The starting design is an 81-residue minibinder that lays two helices against 8-oxo-dGTP diphosphatase from a Spirochaetota bacterium. All structures here, and all gains, losses and ties, are estimated by computation rather than measured.

Target sequence: MERRSVAGIVVCKEKVLIGKRKPGGPIGLLWEFPGGKVEDGESDAEALHREFLEEFDVEVKPLCPLGSSKFQSSSGERILTAWLVAVKEGAEFVLKEHSRIAWVLPQDLGEVDLADSDKKLLPILLQSLQKALGQSCVFS

Starting binder sequence: SMSKEEKEKEIKELKKLIKKLDKTTWDILDILTELYEKYAKDDEEKSQEFIDIFLRLFRIYFGIRDELQSRVNELEEELAA

In silico complex, binder last:
Amino acid sequence: MERRSVAGIVVCKEKVLIGKRKPGGPIGLLWEFPGGKVEDGESDAEALHREFLEEFDVEVKPLCPLGSSKFQSSSGERILTAWLVAVKEGAEFVLKEHSRIAWVLPQDLGEVDLADSDKKLLPILLQSLQKALGQSCVFS
Amino acid sequence: SMSKEEKEKEIKELKKLIKKLDKTTWDILDILTELYEKYAKDDEEKSQEFIDIFLRLFRIYFGIRDELQSRVNELEEELAA
Repeated sequence: MERRSVAGIVVCKEKVLIGKRKPGGPIGLLWEFPGGKVEDGESDAEALHREFLEEFDVEVKPLCPLGSSKFQSSSGERILTAWLVAVKEGAEFVLKEHSRIAWVLPQDLGEVDLADSDKKLLPILLQSLQKALGQSCVFS
Repeated sequence: SMSKEEKEKEIKELKKLIKKLDKTTWDILDILTELYEKYAKDDEEKSQEFIDIFLRLFRIYFGIRDELQSRVNELEEELAA
């Protein structure tokens, strides 16, 4: 059985959402892209929808996966899949499981004290965002 | 220059346009997600094309929305002065 986790990549005005978990958990002082474990019988998209409701009381629309990486957890190896996720503008994030949230430019993510699993996503995320930003409307 | 009443009316109309933009963008995302699921999810090249489309849509949406919201903010600041 694959052990799967999901991370929601919420983009607003060129910035991405990160959250800092409340103290006392396994990653308690580190930042993450919000998400969590995929439960039995649940798709990645369903897990993201559930996790954002549980953690923030916010409805989201999972759009498409961006890529995956493997990481070691206390219970063994896991696969973390990053998904592009939309939220309605003006959504109020109720911080049920995080002490803080922040919106960070992709180029600044390397300076953030991210959890190890989330750090492994950075090359995938930067490639996807750089390609989109690097495409211009040229004359043709 | 604009009167107080004219500023209040323009704010109302701009907020209405922002709500319309938000709804329309959400509906476009629904369509794109359906197309992704049907045509792109099992094809690496097509999947990357959809990632690019989603991100370009966000850029356009936030660009327009920021312009409208900035005008609302300007008028609200003038009314508070």

On the binder's first helix, W26 rests against target K61, A86, V87 and K88, while D30 forms a salt bridge with target K61. On the second, F54, L55 and F58 cover a hydrophobic patch that includes target V11, L63 and L84, and R59, F62, R65 and D66 meet the target's loops.

Residues belong to the binder unless marked as the target's. Each variant is made from, and compared with, the reference: the best design so far, initially the starting one.

## Variant 1

How does W26->H / E37->N / F58->L compare with the start?

Result: It scores below the reference and is dropped. H26 keeps target K61 but loses the tryptophan's packing against target A86, V87 and K88. L58 only grazes the strands that phenylalanine covers, and position 37 has no lasting contact either way. Lost packing is a plausible cause, though no single substitution can be blamed.

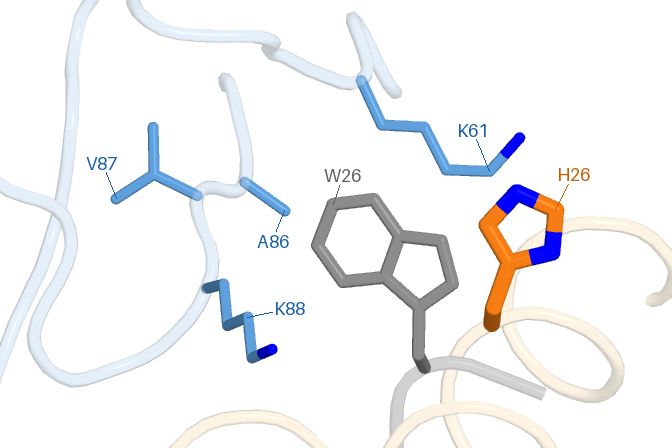
W26->H beside target K61, A86, V87 and K88, with the old side chain gray, the new one orange and target residues blue. Throughout, dashed lines are the polar contacts of just the one model drawn; the text counts only contacts that most of the models share.

## Variant 2

What happens when R59->L removes a charge from the second helix?

Result: The variant scores level with the reference, so R59 stays. A salt bridge with target E14 gives way to packing against target L133, suggesting that a hydrophobic contact can stand in for the charge pair, or that neither matters much.

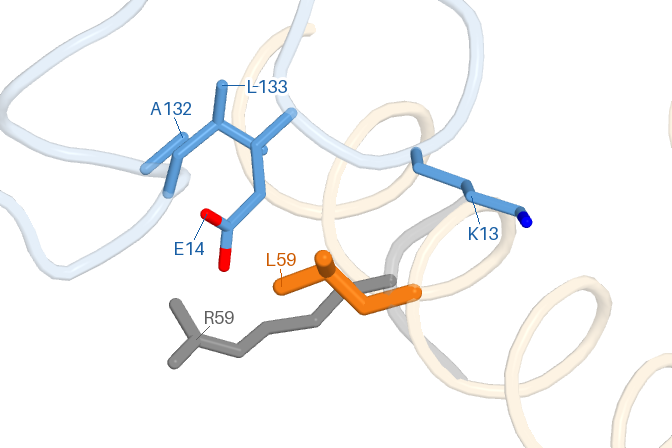
R59->L with target K13, E14, A132 and L133.

## Variant 3

Where does L55->V / F58->G / D66->E land?

Result: It roughly ties with the reference, which stands. V55 keeps target A132 and trades target L84 and L129 for L133, while E66 preserves the salt bridge with target K13. G58 gives up the ring's packing, but Y61 newly engages target E89. Either the ring at 58 is dispensable or the new contacts offset its loss.

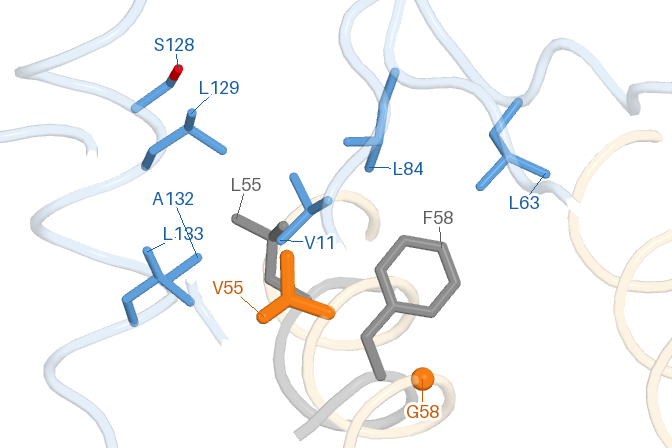
L55->V / F58->G among target V11, L63, L84, L129, A132 and L133.

## Variant 4

Does swapping one positive side chain for another, R65->K, matter?

Result: The score hardly moves, and R65 is retained. Lysine lies against target E89 as arginine does and adds a salt bridge to it. Charge pairs on exposed loops compete with water, which may explain the lack of benefit.

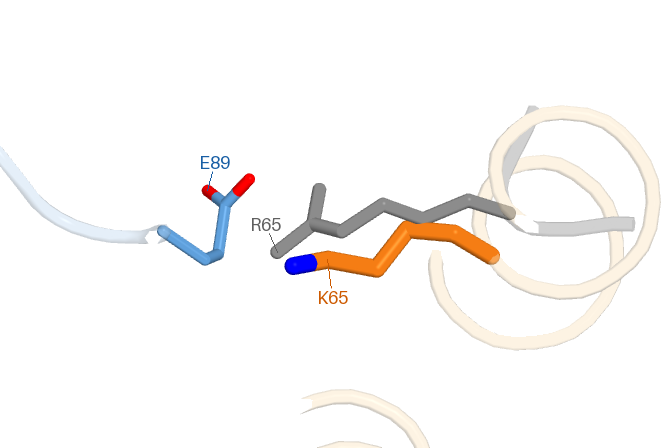
R65->K next to target E89.

## Variant 5

What comes of adding a hydroxyl with F54->Y?

Result: This variant scores on a par with the reference and is not kept. Tyrosine covers the same target strand residues, L63, C64 and L84, and Y61 picks up contact with target E89. The ring appears to do the same job with or without the hydroxyl.

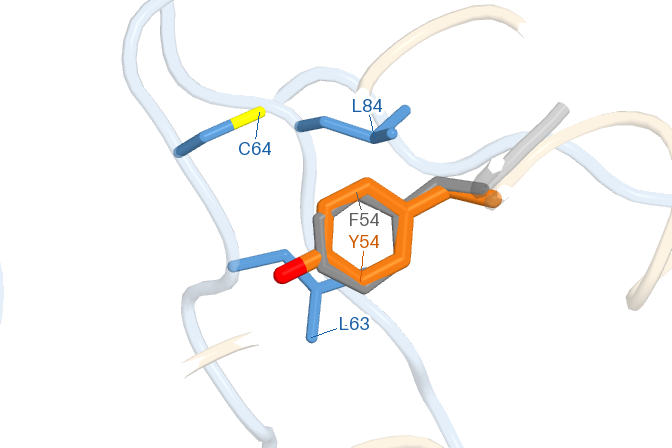
F54->Y against target L63, C64 and L84.

## Variant 6

How does the design respond to L55->N in the second helix?

Result: It scores far below the reference and is discarded. Leucine sits between target L84 on a strand and target L129 and A132 on a helix. With asparagine, the binder cannot be placed reliably at all. The likely reason is the cost of burying a polar amide among side chains that offer it no hydrogen bonds.

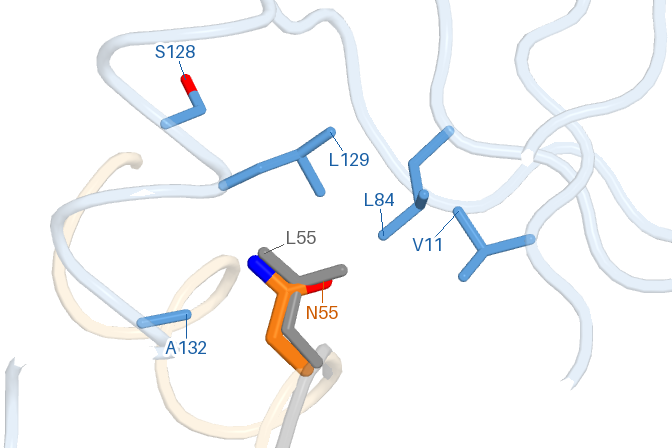
L55->N laid onto the reference pose, with target V11, L84, S128, L129 and A132.

## Variant 7

What is the combined effect of R59->K / F62->I / R65->G?

Result: The two designs score about equally, leaving the reference in place. K59 loses the salt bridge with target E14, G65 scarcely reaches target E89, and position 62 shifts from target C12 and K13 to target K13 and E89. Y61 gains packing with target K88 and a hydrogen bond to the target E89 backbone, perhaps compensating.

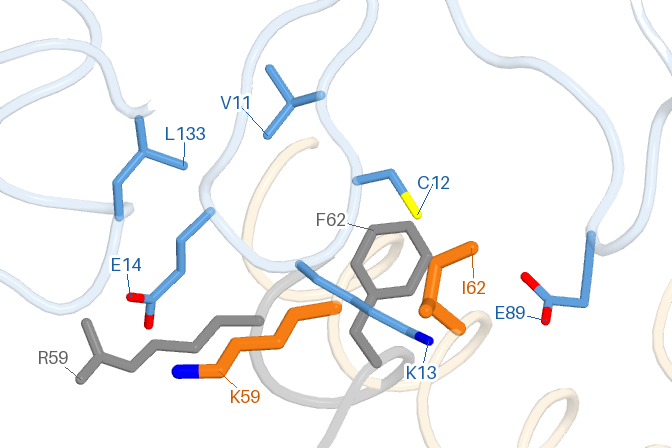
F62->I / R59->K near target C12, K13, E14 and E89.

## Variant 8

How does Y36->M / D52->I / R59->H fare?

Result: The combination scores below the reference and is set aside. On the first helix, M36 keeps target C64 but loses target P65. H59 only brushes target E14, where arginine makes a salt bridge, and position 52 remains marginal. Since variants 2 and 7 tolerate losing that bridge, suspicion falls on the other substitutions, neither of which is isolated.

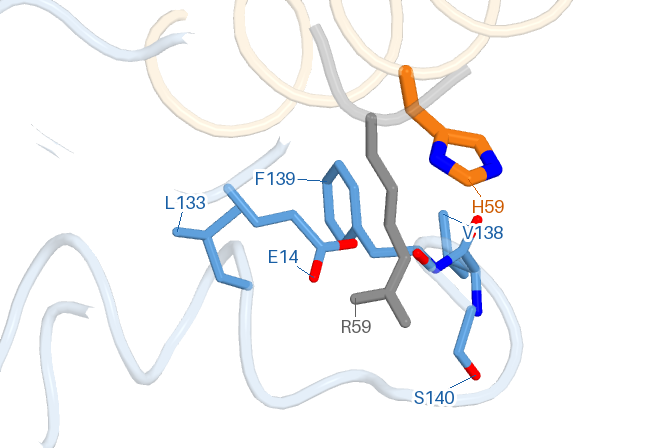
R59->H with target E14, L133, F139 and S140.

## Variant 9

What does F54->M do to the score?

Result: It puts the design below the reference, so F54 remains. Methionine reaches the same target residues, L63, C64 and L84, although L29 loses touch with target K61. Given that tyrosine is tolerated, a flat, rigid ring probably fits these strands better than a flexible chain.

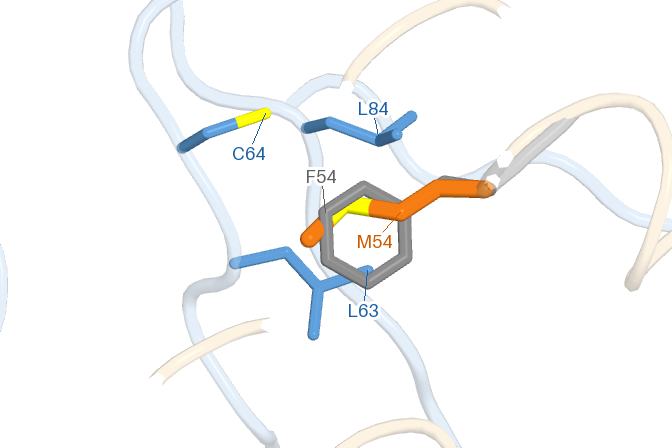
F54->M against target L63, C64 and L84.

## Variant 10

What follows when F62->Q replaces a ring with an amide?

Result: The variant scores above the reference and takes its place. Phenylalanine simply leans on target C12 and K13. Glutamine still touches target C12 and also hydrogen-bonds to the backbone of target V11 and K13. Where this strand turns into a loop, available backbone groups seem to reward a polar partner.

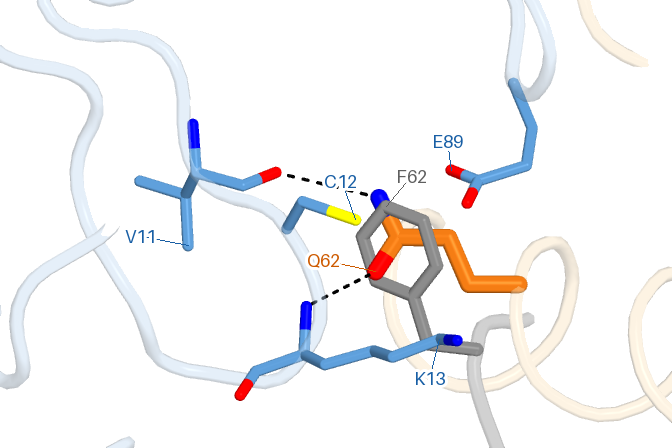
F62->Q beside target V11, C12, K13 and E89.

## Variant 11

With Q62 in place, how does W26->F / K41->A / F58->L compare?

Result: It scores above the reference, and all three substitutions carry forward. F26 retains target K61, A86, V87 and K88, L58 makes only glancing contact, and loop position 41 stays off the interface. Along the first helix, D22, D30 and T33 gain packing with target K88, K61 and L63, respectively.

Variant 1 also contains F58->L, so the contrast suggests that phenylalanine suits position 26 better than histidine. The backgrounds differ, however, and the gain belongs to the set.

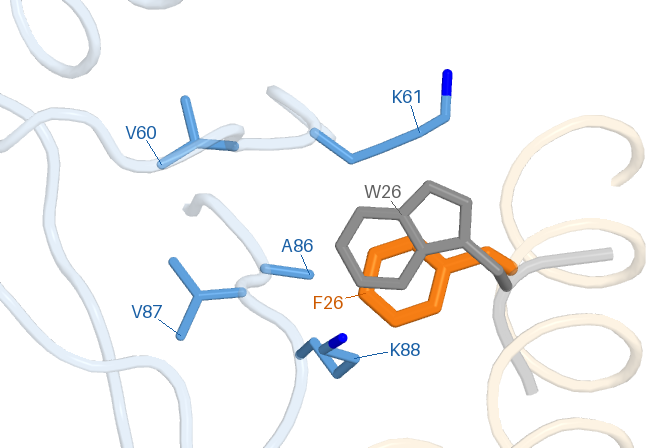
W26->F among target V60, K61, A86, V87 and K88.

## Variant 12

Where does R56->K / Y61->W / D66->W leave the design?

Result: It scores far below the reference and is dropped. The binder adopts a different pose, with W61 against target F139. Gone are the hydrogen bond from Y61 to the target E89 backbone and the salt bridge from D66 to target K13, while position 56 has no stable partner in either design. The bulky tryptophans may fit poorly against these loops, but their effects cannot be separated.

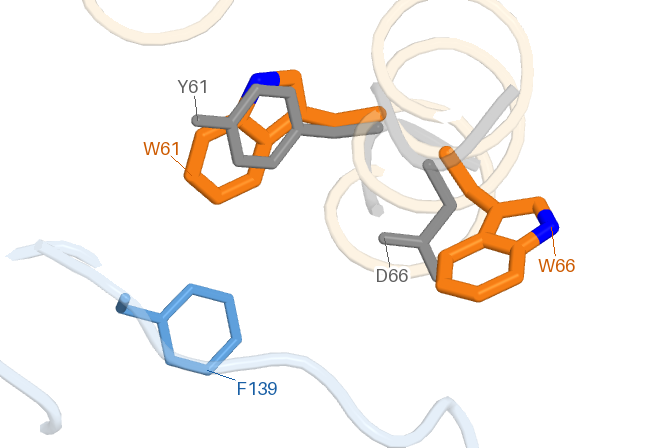
Y61->W / D66->W near target F139, with the old binder laid onto the variant's pose.

## Variant 13

Does E49->A shift the score?

Result: Not appreciably, and the reference stands. Neither glutamate nor alanine holds a contact with the target from this part of the second helix, so there is presumably little to gain or lose.

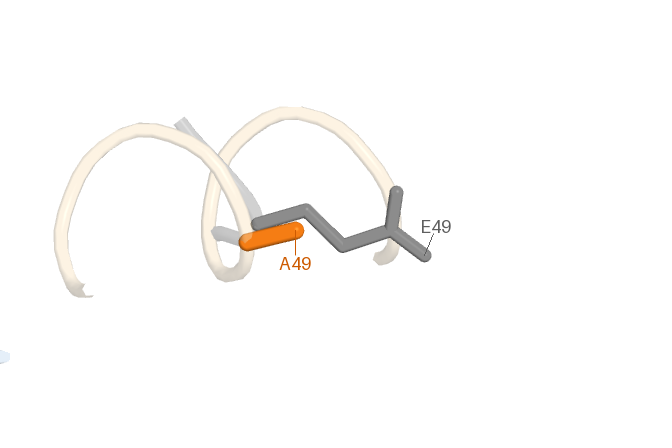
E49->A, with no target residue near enough to draw.

## Variant 14

How does R65->Y perform?

Result: Tyrosine scores above arginine and joins the reference. R65 hydrogen-bonds to the backbone of target E89 but brings its positive charge close to target K88. Y65 gives up that bond and keeps the packing against target E89, to which Q62 now hydrogen-bonds. Relief of charge repulsion, with a side chain still large enough to pack, may account for the gain.

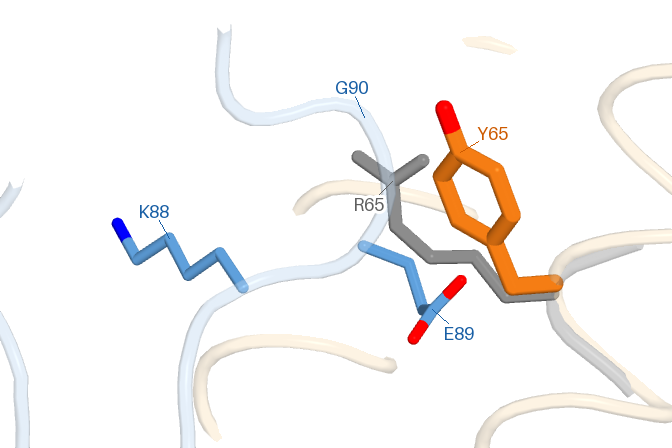
R65->Y beside target K88, E89 and G90.

## Variant 15

What is the outcome of I51->M / Y61->L / Q62->F?

Result: The variant scores far below the reference and is discarded. No dependable pose emerges. In the reference, I51 sits against target L66 and S128, while Y61 and Q62 hydrogen-bond to target V11, K13 and E89 between them. Leucine and phenylalanine side chains cannot make those bonds, a likely contributor. Still, the starting design docks with F62, so that substitution alone is an unlikely explanation.

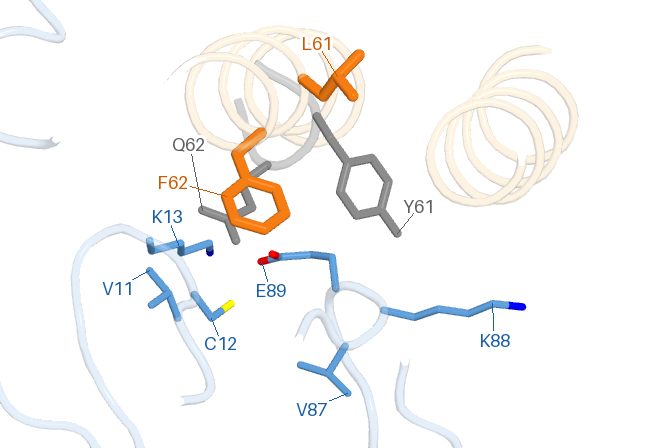
Q62->F / Y61->L with target V11, C12, K13, K88 and E89.

## Variant 16

What difference does I60->T make?

Result: The design scores much like the reference, which keeps I60. Isoleucine has no regular partner, and threonine merely skims target F139, consistent with a peripheral position. A salt bridge appears between D52 and target K131 without evident benefit.

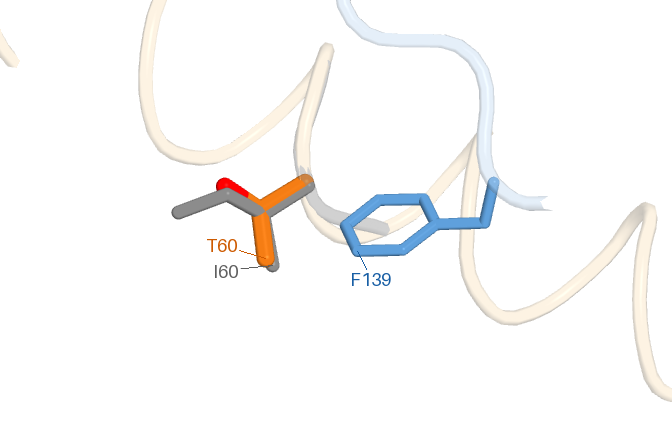
I60->T near target F139.

## Variant 17

How does F26->Y / D52->S / Y61->L measure up?

Result: It scores below the reference and is not adopted. Y26 gains a hydrogen bond to the target K88 backbone but loses target A86 and V87. L61 lets go of target E89, and position 52 moves from target K131 to A132. Nearby, Q48 and I51 lose target S128, and L55 exchanges target L129 for L133. Any of these changes could contribute.

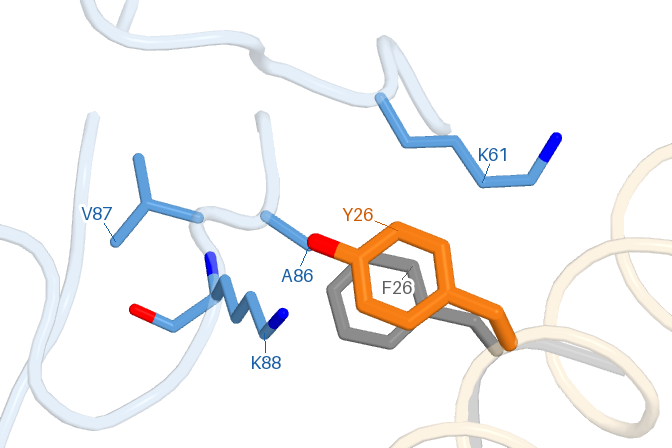
F26->Y beside target K61, A86, V87 and K88.

## Variant 18

What does T33->V / R56->K / R59->A yield?

Result: It scores about even with the reference, which is unchanged. Valine, shaped much like threonine, keeps the contact with target L63, and position 56 remains unengaged. A59 loses arginine's hydrogen bond to the target A132 backbone, again suggesting that little depends on position 59.

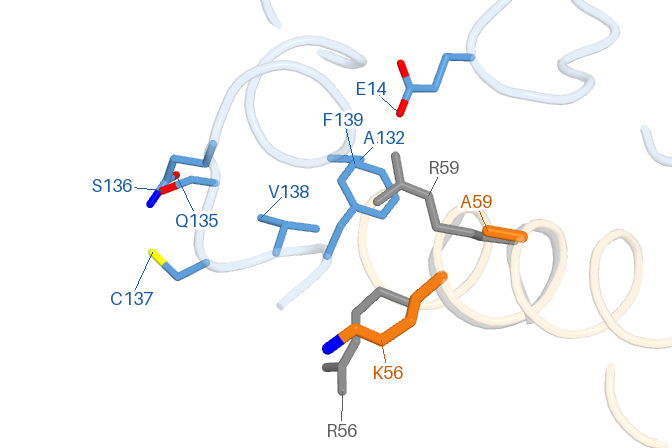
R59->A / R56->K with target E14, A132, Q135 and F139.

## The final design and what the target wants

The best design is variant 14, which carries W26->F / K41->A / F58->L / F62->Q / R65->Y. It scores far above the start, and its interface is predicted with confidence.

Final binder sequence: SMSKEEKEKEIKELKKLIKKLDKTTFDILDILTELYEKYAADDEEKSQEFIDIFLRLLRIYQGIYDELQSRVNELEEELAA

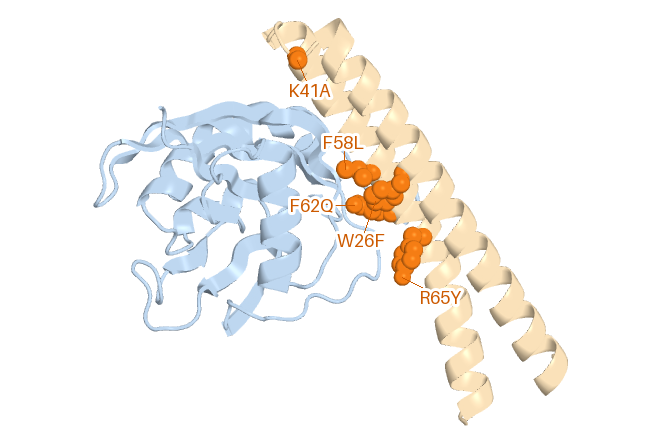
The whole final complex, with the target pale blue, the binder pale orange and side chains that differ from the start as orange spheres.

The predictions favor a hydrophobic center over the target's strands and neighboring helix. Position 55 needs a nonpolar side chain such as leucine, and position 54 does best with an aromatic ring. On the first helix, F26 spans target K61, A86, V87 and K88, supported by L29, D30, T33 and Y36, although its advantage is seen only alongside other substitutions.

At the target's loops, the predictions favor hydrogen bonding combined with packing: glutamine at 62 for the backbone of target V11 and K13, tyrosines at 61 and 65 against target E89, and an acidic residue at 66 facing target K13. Single substitutions support Q62 and Y65, whereas the evidence for 61 and 66 comes from combinations. Positions 49, 58, 59 and 60 appear more forgiving.

The clearest choices to avoid are asparagine at 55 and methionine at 54. With less certainty, the predictions also disfavor histidine or tyrosine at 26, replacing Y61, and placing tryptophans together at 61 and 66.